Antibody Fv variants against a UbiC transcription regulator-associated domain

The binder covered a broad surface of β-strands, with adjoining loops and helices, on a UbiC transcription regulator-associated domain-containing protein from Microbacteriaceae. Its heavy chain lay mostly across strands rich in valine and arginine, while its light chain followed a strand near the N-terminus and reached the nearby helices.

Target sequence: MEPSQLVVHVLRLRSLDGRPTMLERLTFTEEVGRHLFEVDLNTVSITEFLDSRGYGYTDIDHEIDAKAADGLDARLLEIEEGSPVLRLRRVTRDNDGRVFEVSDDRYRSDIVRFTVSASGRSQRGSHYVRPIAF

Starting Fv: VH: EVQLVQSGAEVKKPGASVKVSCKASGYTSRIEFYHWVRQAPGQGLEWIGGILPNYGFTFYRRKFQGRVTMTADTSTSTVYMELSSLRSEDTAVYYCAREDPFIDWAFAYWGQGTLVTVSS VL: DVQVTQSPSSLSASVGDRVTITCRSSQSPLADGVYIIVSWYLHKPGKAPQLLIYETDFRLSGVPDRFSGSGSGTDFTLTISSLQPEDFATYYCQQLGSSGYTFGQGTKVEIK

The predicted pose of the binder on its target:
Amino acid sequence: MEPSQLVVHVLRLRSLDGRPTMLERLTFTEEVGRHLFEVDLNTVSITEFLDSRGYGYTDIDHEIDAKAADGLDARLLEIEEGSPVLRLRRVTRDNDGRVFEVSDDRYRSDIVRFTVSASGRSQRGSHYVRPIAF
Amino acid sequence: EVQLVQSGAEVKKPGASVKVSCKASGYTSRIEFYHWVRQAPGQGLEWIGGILPNYGFTFYRRKFQGRVTMTADTSTSTVYMELSSLRSEDTAVYYCAREDPFIDWAFAYWGQGTLVTVSS
Amino acid sequence: DVQVTQSPSSLSASVGDRVTITCRSSQSPLADGVYIIVSWYLHKPGKAPQLLIYETDFRLSGVPDRFSGSGSGTDFTLTISSLQPEDFATYYCQQLGSSGYTFGQGTKVEIK
């Protein structure tokens, strides 16, 4: 077991059909994030992998906004500085209300849309907002 | 503009605790990480840990686990760091820092520092 | 613990000199497409640290263009292209990535 930090950071570029699409900026508790050393991050959905290890979410707070691409966002997504990116920030909590993941994800706006559907009644409902590439 | 204002200098005896405050002003959001960093005399900067105030999410360098507690009062935009079981080697200037809302993992904003002196 | 080692620990230079400081991380990237980045800070006695470079080679707004960063993998560099009198300071790198937050030990830059 590696010593000493209670947080694991991941900066990961995701591609669709060889096109850079999404830059993930992830922060995990050490307890959860250490599992990421057990898998090839180029081949897995981190959310699905963590769920398979018993770290499924109960609550996710989403903040969606846009920003002009700069820094590594522009470079790694291969877009001009100033190009619009869709930004999704997530705070993910378990059944005990404990945060185990915070993410700040940037998506090429010319490839990805967020789609949200609402149906049924106001009594219940939980949505995980997912990007859909087109 | 973001400003971070810290509490004043403290003098403590070995075995005591100290609680340093850091009041933020300017732009705030629900998802903002704050950090604590110290510098002992003649030494470099040392990251202690951080907090996401609106969620009570804390993470500490393992060296400090069990001795440090970070808390927040979101109604006053203030974060706190408490260090217990003080030793002479905990004498340092303690800084709070905050990330930029659009640039993760870089400490763009810093408080003025709080000198904590631990002496018998 | 991940170690972040700066070189040199101190240096003396004249105004106008090119100064280069290196930063090495003991940990490699986890996988292809996963990155280690560093930030660079300036620290003067009696003042708070100041962010100069984020995400390895991007200059923070308001930082003079004589400051530049570079590097990849585990080896990173801060360059001051033409040292000015106000650049007397200790410089720190901070590793950001899969191994968390770690400062280098610092490099003190002194003018001759």
């Amino acid at each position: 077991m590696e010593p000493s930090q209670l947080v694991v950071h991941v900066l990961r570029l995701r591609s669709l059909d060889g096109r850079p699409t999404m830059l993930e900026r992830l922060t995990f508790t050490e307890e959860v994030g250490r599992h990421l050393f057990e898998v090839d991050l180029n081949t897995v959905s981190i959310t699905e992998f963590l769920d398979s290890r018993g770290y499924g979410y109960t609550d996710i707070d989403h903040e969606i906004d846009a920003k002009a691409a700069d820094g590594l966002d522009a470079r790694l997504l291969e877009i001009e500085e100033g190009s619009p990116v869709l930004r999704l920030r997530r705070v993910t909590r378990d059944n005990d209300g404990r945060v185990f993941e915070v993410s700040d994800d940037r998506y090429r706006s010319d490839i990805v849309r967020f789609t949200v559907s609402a149906s049924g009644r106001s009594q219940r409902g939980s949505h995980y907002v997912r990007p859909i590439a087109f | 503009e973001v400003q971070l204002v810290q509490s004043g200098a403290e003098v403590k005896k070995p075995g005591a605790s100290v609680k340093v405050s850091c009041k933020a002003s300017g732009y705030t959001s629900r998802i903002e990480f704050y950090h604590w960093v110290r510098q002992a005399p003649g030494q470099g900067l040392e990251w202690i840990g951080g907090i996401l105030p609106n969620y009570g999410f804390t993470f500490y360098r393992r060296k400090f686990q069990g001795r440090v507690t970070m808390t927040a009062d979101t109604s006053t935009s203030t974060v706190y760091m408490e260090l217990s079981s003080l030793r002479s080697e905990d004498t340092a200037v303690y800084y709070c820092a905050r990330e930029d809302p659009f640039i993760d993992w870089a400490f763009a904003y810093w408080g003025q520092g709080t000198l904590v002196t631990v002496s018998s | 613990d991940v170690q972040v080692t700066q070189s040199p620990s101190s240096l003396s230079a004249s105004v106008g000199d090119r100064v280069t400081i290196t930063c090495r991380s003991s940990q490699s990237p986890l996988a292809d497409g996963v990155y280690i980045i560093v930030s660079w800070y300036l620290h003067k006695p009696g003042k708070a640290p100041q962010l100069l470079i984020y995400e390895t080679d991007f200059r923070l707004s308001g930082v003079p263009d004589r400051f530049s960063g570079s590097g990849s993998g585990t080896d990173f560099t801060l360059t001051i292209s033409s040292l000015q009198p106000e650049d007397f300071a200790t410089y720190y790198c901070q590793q950001l990535g899969s191994s968390g937050y770690t400062f280098g030990q610092g490099t003190k830059v002194e003018i001759k």

Every effect described here rested on how a structure prediction model rated the interface, so both structures and outcomes were computed, not measured. Binder residues carry the prefix H: (heavy) or L: (light) and are numbered sequentially along each chain, while target residues have no prefix. Each variant was made from, and compared with, the baseline, meaning the best design up to that point.

1. H:Phe102, in CDR-H3, was changed to Asn. The phenylalanine had rested against Lys67 and Arg87, with its backbone hydrogen-bonded to Arg106. The variant was predicted to bind better and became the baseline. The asparagine hydrogen-bonded to Arg87, and H:Asp104 gained a salt bridge with Arg25, although H:Ile31 lost its backbone bond to Arg89. A small polar residue probably suited this charged patch better than an aromatic ring.

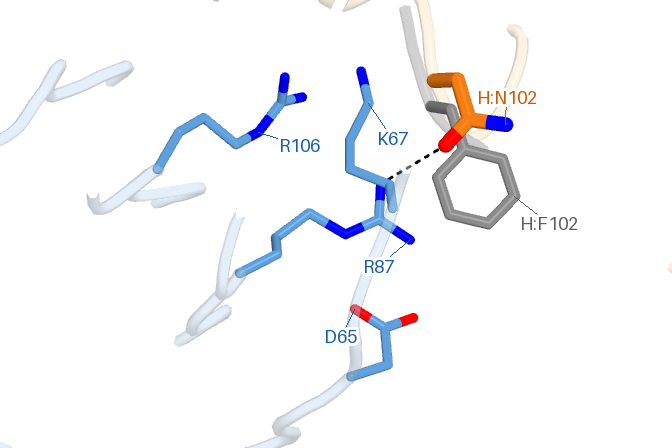
H:Phe102 to Asn, with the old side chain in gray, the new one in orange, and target Asp65, Lys67, Arg87 and Arg106 in blue. Dashes in these pictures mark polar contacts in a single prediction; only those that persist from model to model count as bonds in the text.

2. L:Gly33, a CDR-L1 residue that shared a backbone hydrogen bond with Leu13, was changed to Leu. The variant ranked about the same and was set aside. The leucine touched Arg12, Leu41 and Asn42, and its backbone paired with Leu11 instead. Losses elsewhere, including the bond from H:Trp105 to Thr27, may have offset the added packing.

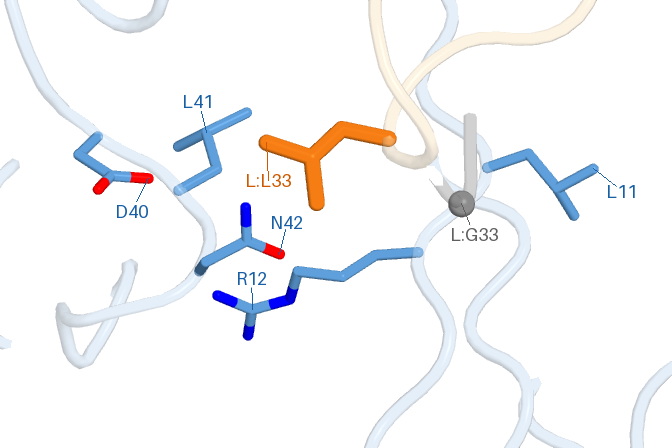
L:Gly33 to Leu near target Leu11, Arg12, Leu41 and Asn42, with the old binder laid onto the new pose.

3. H:Asn102, which hydrogen-bonded to Arg87, was changed to Ser. The mutation was predicted to be harmless, and Asn stayed. The serine only grazed Lys67, Arg87 and Arg106, which suggested that the earlier gain owed more to removing the phenylalanine than to forming that bond.

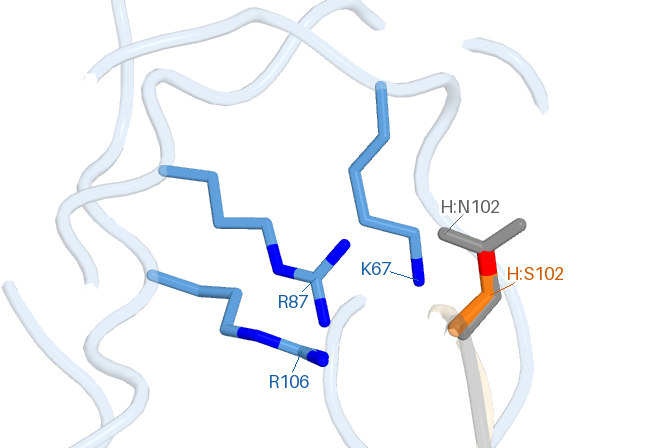
H:Asn102 to Ser, with target Lys67, Arg87 and Arg106.

4. L:Val34, which lay against Arg12 and Leu41 in CDR-L1, was changed to Ile. Predicted binding was essentially unchanged, so the baseline stood. The isoleucine kept both contacts and also reached Val10, but either branched hydrophobic side chain appeared sufficient.

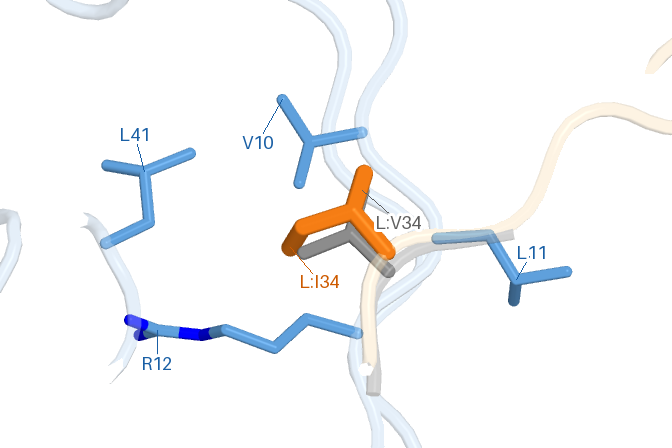
L:Val34 to Ile, with target Val10, Leu11, Arg12 and Leu41.

5. L:Ala31, in the same loop, was changed to Gln. The alanine had only brushed Asp40, Leu41 and Asn42. This variant ranked level with the baseline and was not kept. The glutamine hydrogen-bonded to the backbone of Val39 and Leu41, while L:Leu30 lost contact with Leu41. The new bonds may have done little more than repay that loss and the cost of ordering a flexible side chain.

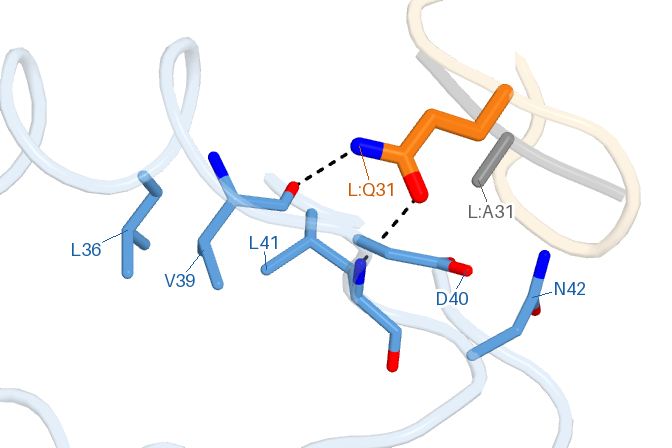
L:Ala31 to Gln, with target Val39, Asp40, Leu41 and Asn42.

6. L:Leu96, a CDR-L3 residue in marginal contact with His9, was changed to Arg. The mutation was predicted to be neutral and was dropped. The arginine settled against His9, but H:Trp105 lost its contacts with Leu26 and Thr27, and H:Asp104 came near the like charge of Asp73. These changes may have cancelled out.

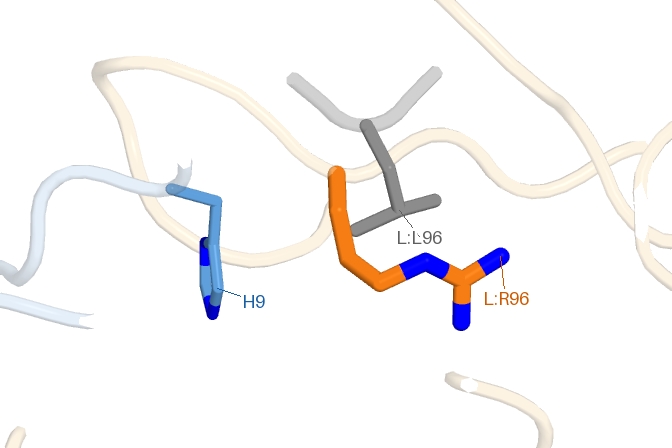
L:Leu96 to Arg, with target His9.

7. H:Trp105, in CDR-H3, was changed to Val. The tryptophan had covered His9, Val10, Leu11, Arg25 and Leu26 and hydrogen-bonded to Thr27. The variant was predicted to bind about as well, and Trp was retained. Of those partners, the valine kept only His9. The contacts did not explain why so large a loss was tolerated.

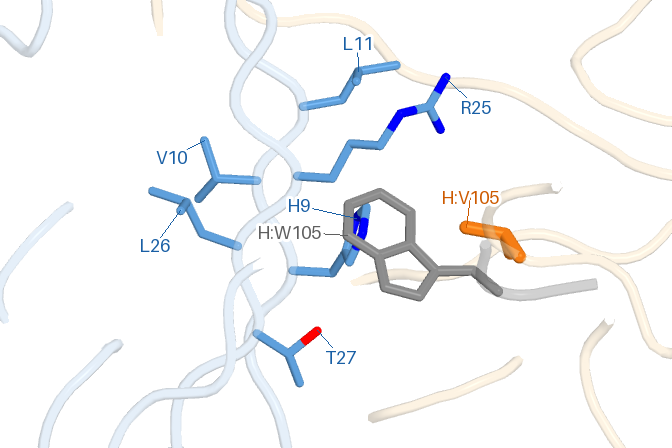
H:Trp105 to Val, with target His9, Val10, Leu11, Arg25, Leu26 and Thr27.

8. H:Asp104 to Pro was combined with L:Tyr35 to Phe. The CDR-H3 aspartate had formed salt bridges with Arg25 and Arg106 but sat against the target's own Asp104. The CDR-L1 tyrosine had touched Leu11 and Leu76, with a backbone bond to Leu11. The pair ranked better, and both mutations were carried forward. The proline lay against Arg25, the phenylalanine met His9, Val10 and Leu11, and backbone bonds formed from H:Ile31 to Arg89 and from H:Asn102 to Arg106. Relief of repulsion between the aspartates was a plausible cause, though neither mutation was tested alone.

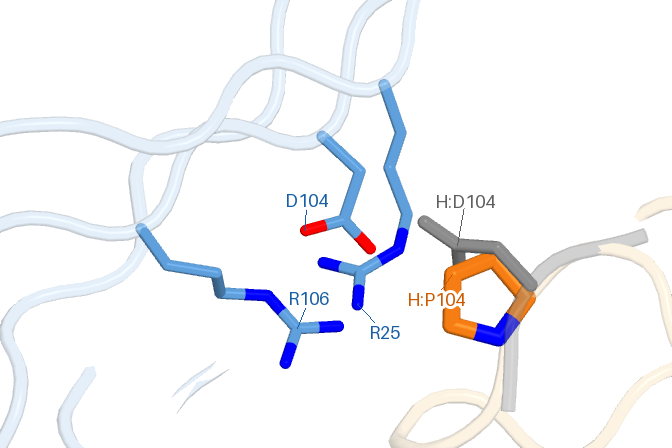
H:Asp104 to Pro, with target Arg25, Asp104 and Arg106.

9. H:Pro101, whose backbone hydrogen-bonded to Arg87 from CDR-H3, was changed to Tyr. The ranking hardly moved, and Pro stayed. The tyrosine preserved that bond, added one to Asp65 and leaned on Arg87 and Arg89. The backbone contact common to both residues may have mattered more than the side chain.

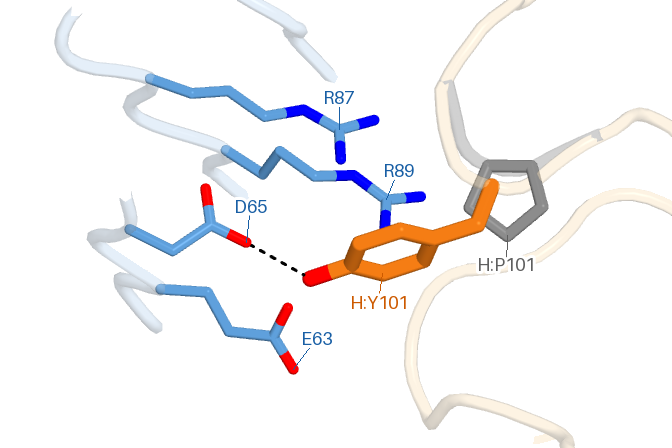
H:Pro101 to Tyr, with target Glu63, Asp65, Arg87 and Arg89.

10. H:Leu52 to Pro was combined with H:Trp105 to Phe. The CDR-H2 leucine had lightly touched Val91 and Val102, and the tryptophan had contacted His9, Leu11, Arg25 and Leu26. This variant was a poorer predicted binder and was discarded. The proline had no stable target contact, the phenylalanine kept only His9 and Arg25, and bonds from H:Tyr55 to Asp61 and from H:Ile31 to Arg89 disappeared. Since Val had been tolerated in place of H:Trp105 on an earlier baseline, distortion of CDR-H2 by proline seemed the likelier cause, but the two mutations were not separated.

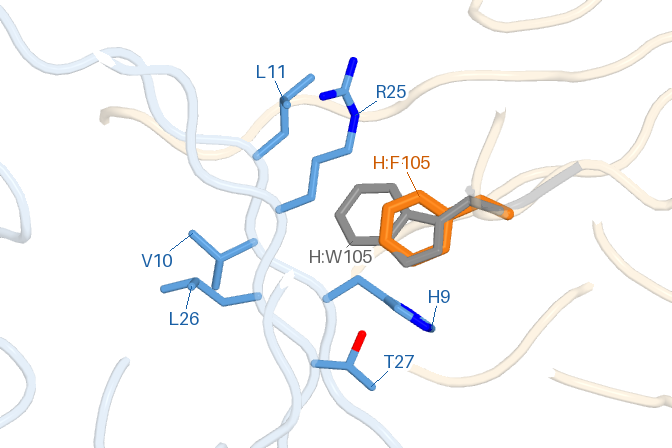
H:Trp105 to Phe, with target His9, Leu11, Arg25, Leu26 and Thr27.

11. L:Gly33, which in this baseline only skimmed Leu41, was changed to Asn. The mutation was predicted to be helpful and entered the baseline. The asparagine lay against Arg12 and Asn42, its side chain hydrogen-bonded to the backbone of Leu13 and Leu41, and its own backbone bonded to Leu13 and Asn42. Leucine had added packing here without benefit, so the gain probably came from the amide's ability to bridge two stretches of target backbone.

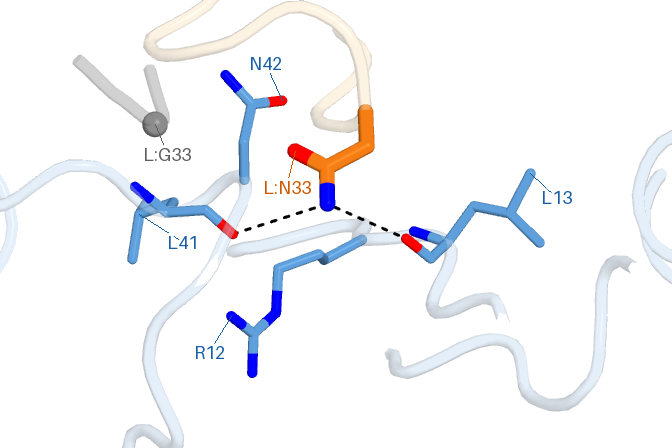
L:Gly33 to Asn near target Arg12, Leu13, Leu41 and Asn42, with the old binder laid onto the new pose.

12. L:Leu96 to Gly and L:Ser98 to Phe were made together in CDR-L3. The leucine had scarcely reached His9, while the serine had paired with it backbone to backbone. The result was a comparable predicted binder, and neither mutation was kept. The phenylalanine met Phe37, and the backbones of L:Gly96 and L:Gly97 bonded to His9. The loop seemed able to hold His9 in more than one way.

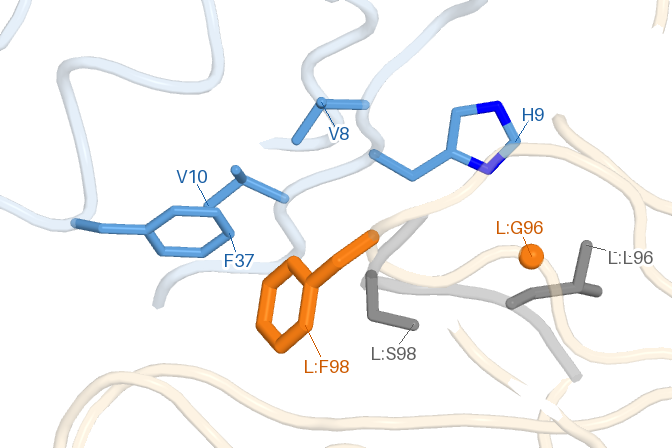
L:Ser98 to Phe and L:Leu96 to Gly, with target Val8, His9, Val10 and Phe37.

13. H:Leu52 to Ile was combined with H:Pro104 to Ser. The leucine had sat at the fringe of Val91 and Val102, and the proline against Arg25 and target Asp104. The pair ranked alongside the baseline, which stayed in place. The isoleucine contacted Val102 and the serine Arg25. This was consistent with the absence of negative charge at H:104 mattering more than the proline ring, although the accompanying mutation left that uncertain.

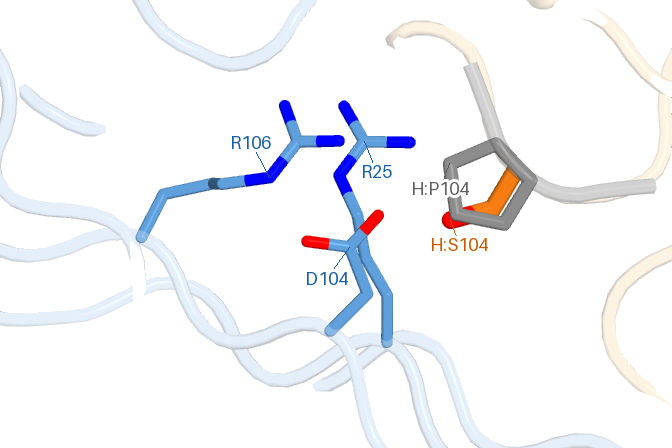
H:Pro104 to Ser, with target Arg25, Asp104 and Arg106.

14. H:Arg30, which formed a salt bridge from CDR-H1 to Asp61, was changed to Asn. The mutation was predicted to be harmless but was not adopted. The asparagine lost the bridge and made only faint contact with Glu63. The bridge may have contributed little, as is common for charge pairs exposed to water.

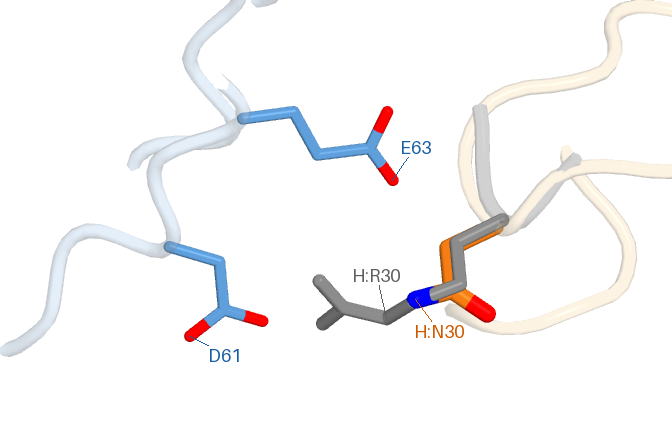
H:Arg30 to Asn, with target Asp61 and Glu63.

The best design overall was variant 11, which carried H:Phe102 to Asn, H:Asp104 to Pro, L:Gly33 to Asn and L:Tyr35 to Phe. It ranked far better than the starting Fv, and its interface was predicted with confidence.

Final Fv: VH: EVQLVQSGAEVKKPGASVKVSCKASGYTSRIEFYHWVRQAPGQGLEWIGGILPNYGFTFYRRKFQGRVTMTADTSTSTVYMELSSLRSEDTAVYYCAREDPNIPWAFAYWGQGTLVTVSS VL: DVQVTQSPSSLSASVGDRVTITCRSSQSPLADNVFIIVSWYLHKPGKAPQLLIYETDFRLSGVPDRFSGSGSGTDFTLTISSLQPEDFATYYCQQLGSSGYTFGQGTKVEIK

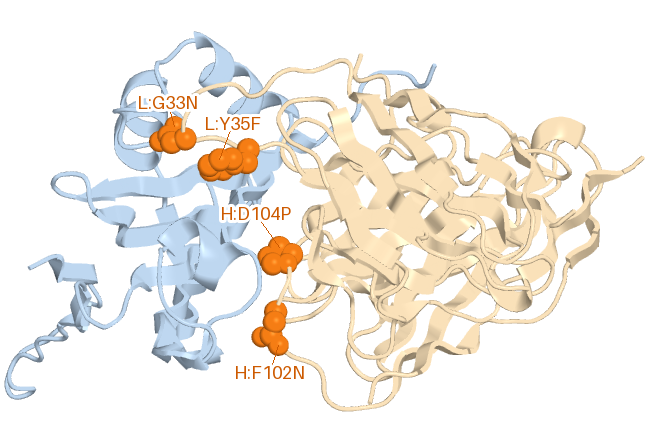
The final complex, with the target in pale blue, the binder in pale orange and the side chains that differ from the start as orange spheres.

The predictions favored a binder that hydrogen-bonded along the target strand from Val7 to Leu13 through CDR-L1 and CDR-L3. The best-supported side-chain choices were Asn at L:33, reaching the backbone of Leu13 and Leu41, and a small polar residue at H:102, beside Lys67 and Arg87. An uncharged residue at H:104 and Phe at L:35, on Leu11, were favored as a pair.

Around these positions, the modelled interface rested on aromatic residues: H:Tyr55 and H:Phe57 over Val91, Val99 and Val102, L:Phe58 on Leu72, and H:Trp105 between His9 and Thr27, although Val also served there. L:Glu55 and L:Asp57 supplied acidic partners for Arg25 and Arg75. Of these residues, only H:Trp105 was varied. Extra contacts at L:31, L:34 or H:101 brought no predicted gain. The predictions argued against Phe at H:102 and, more tentatively, against an acid at H:104 facing target Asp104, or Pro at H:52, at least alongside Phe at H:105.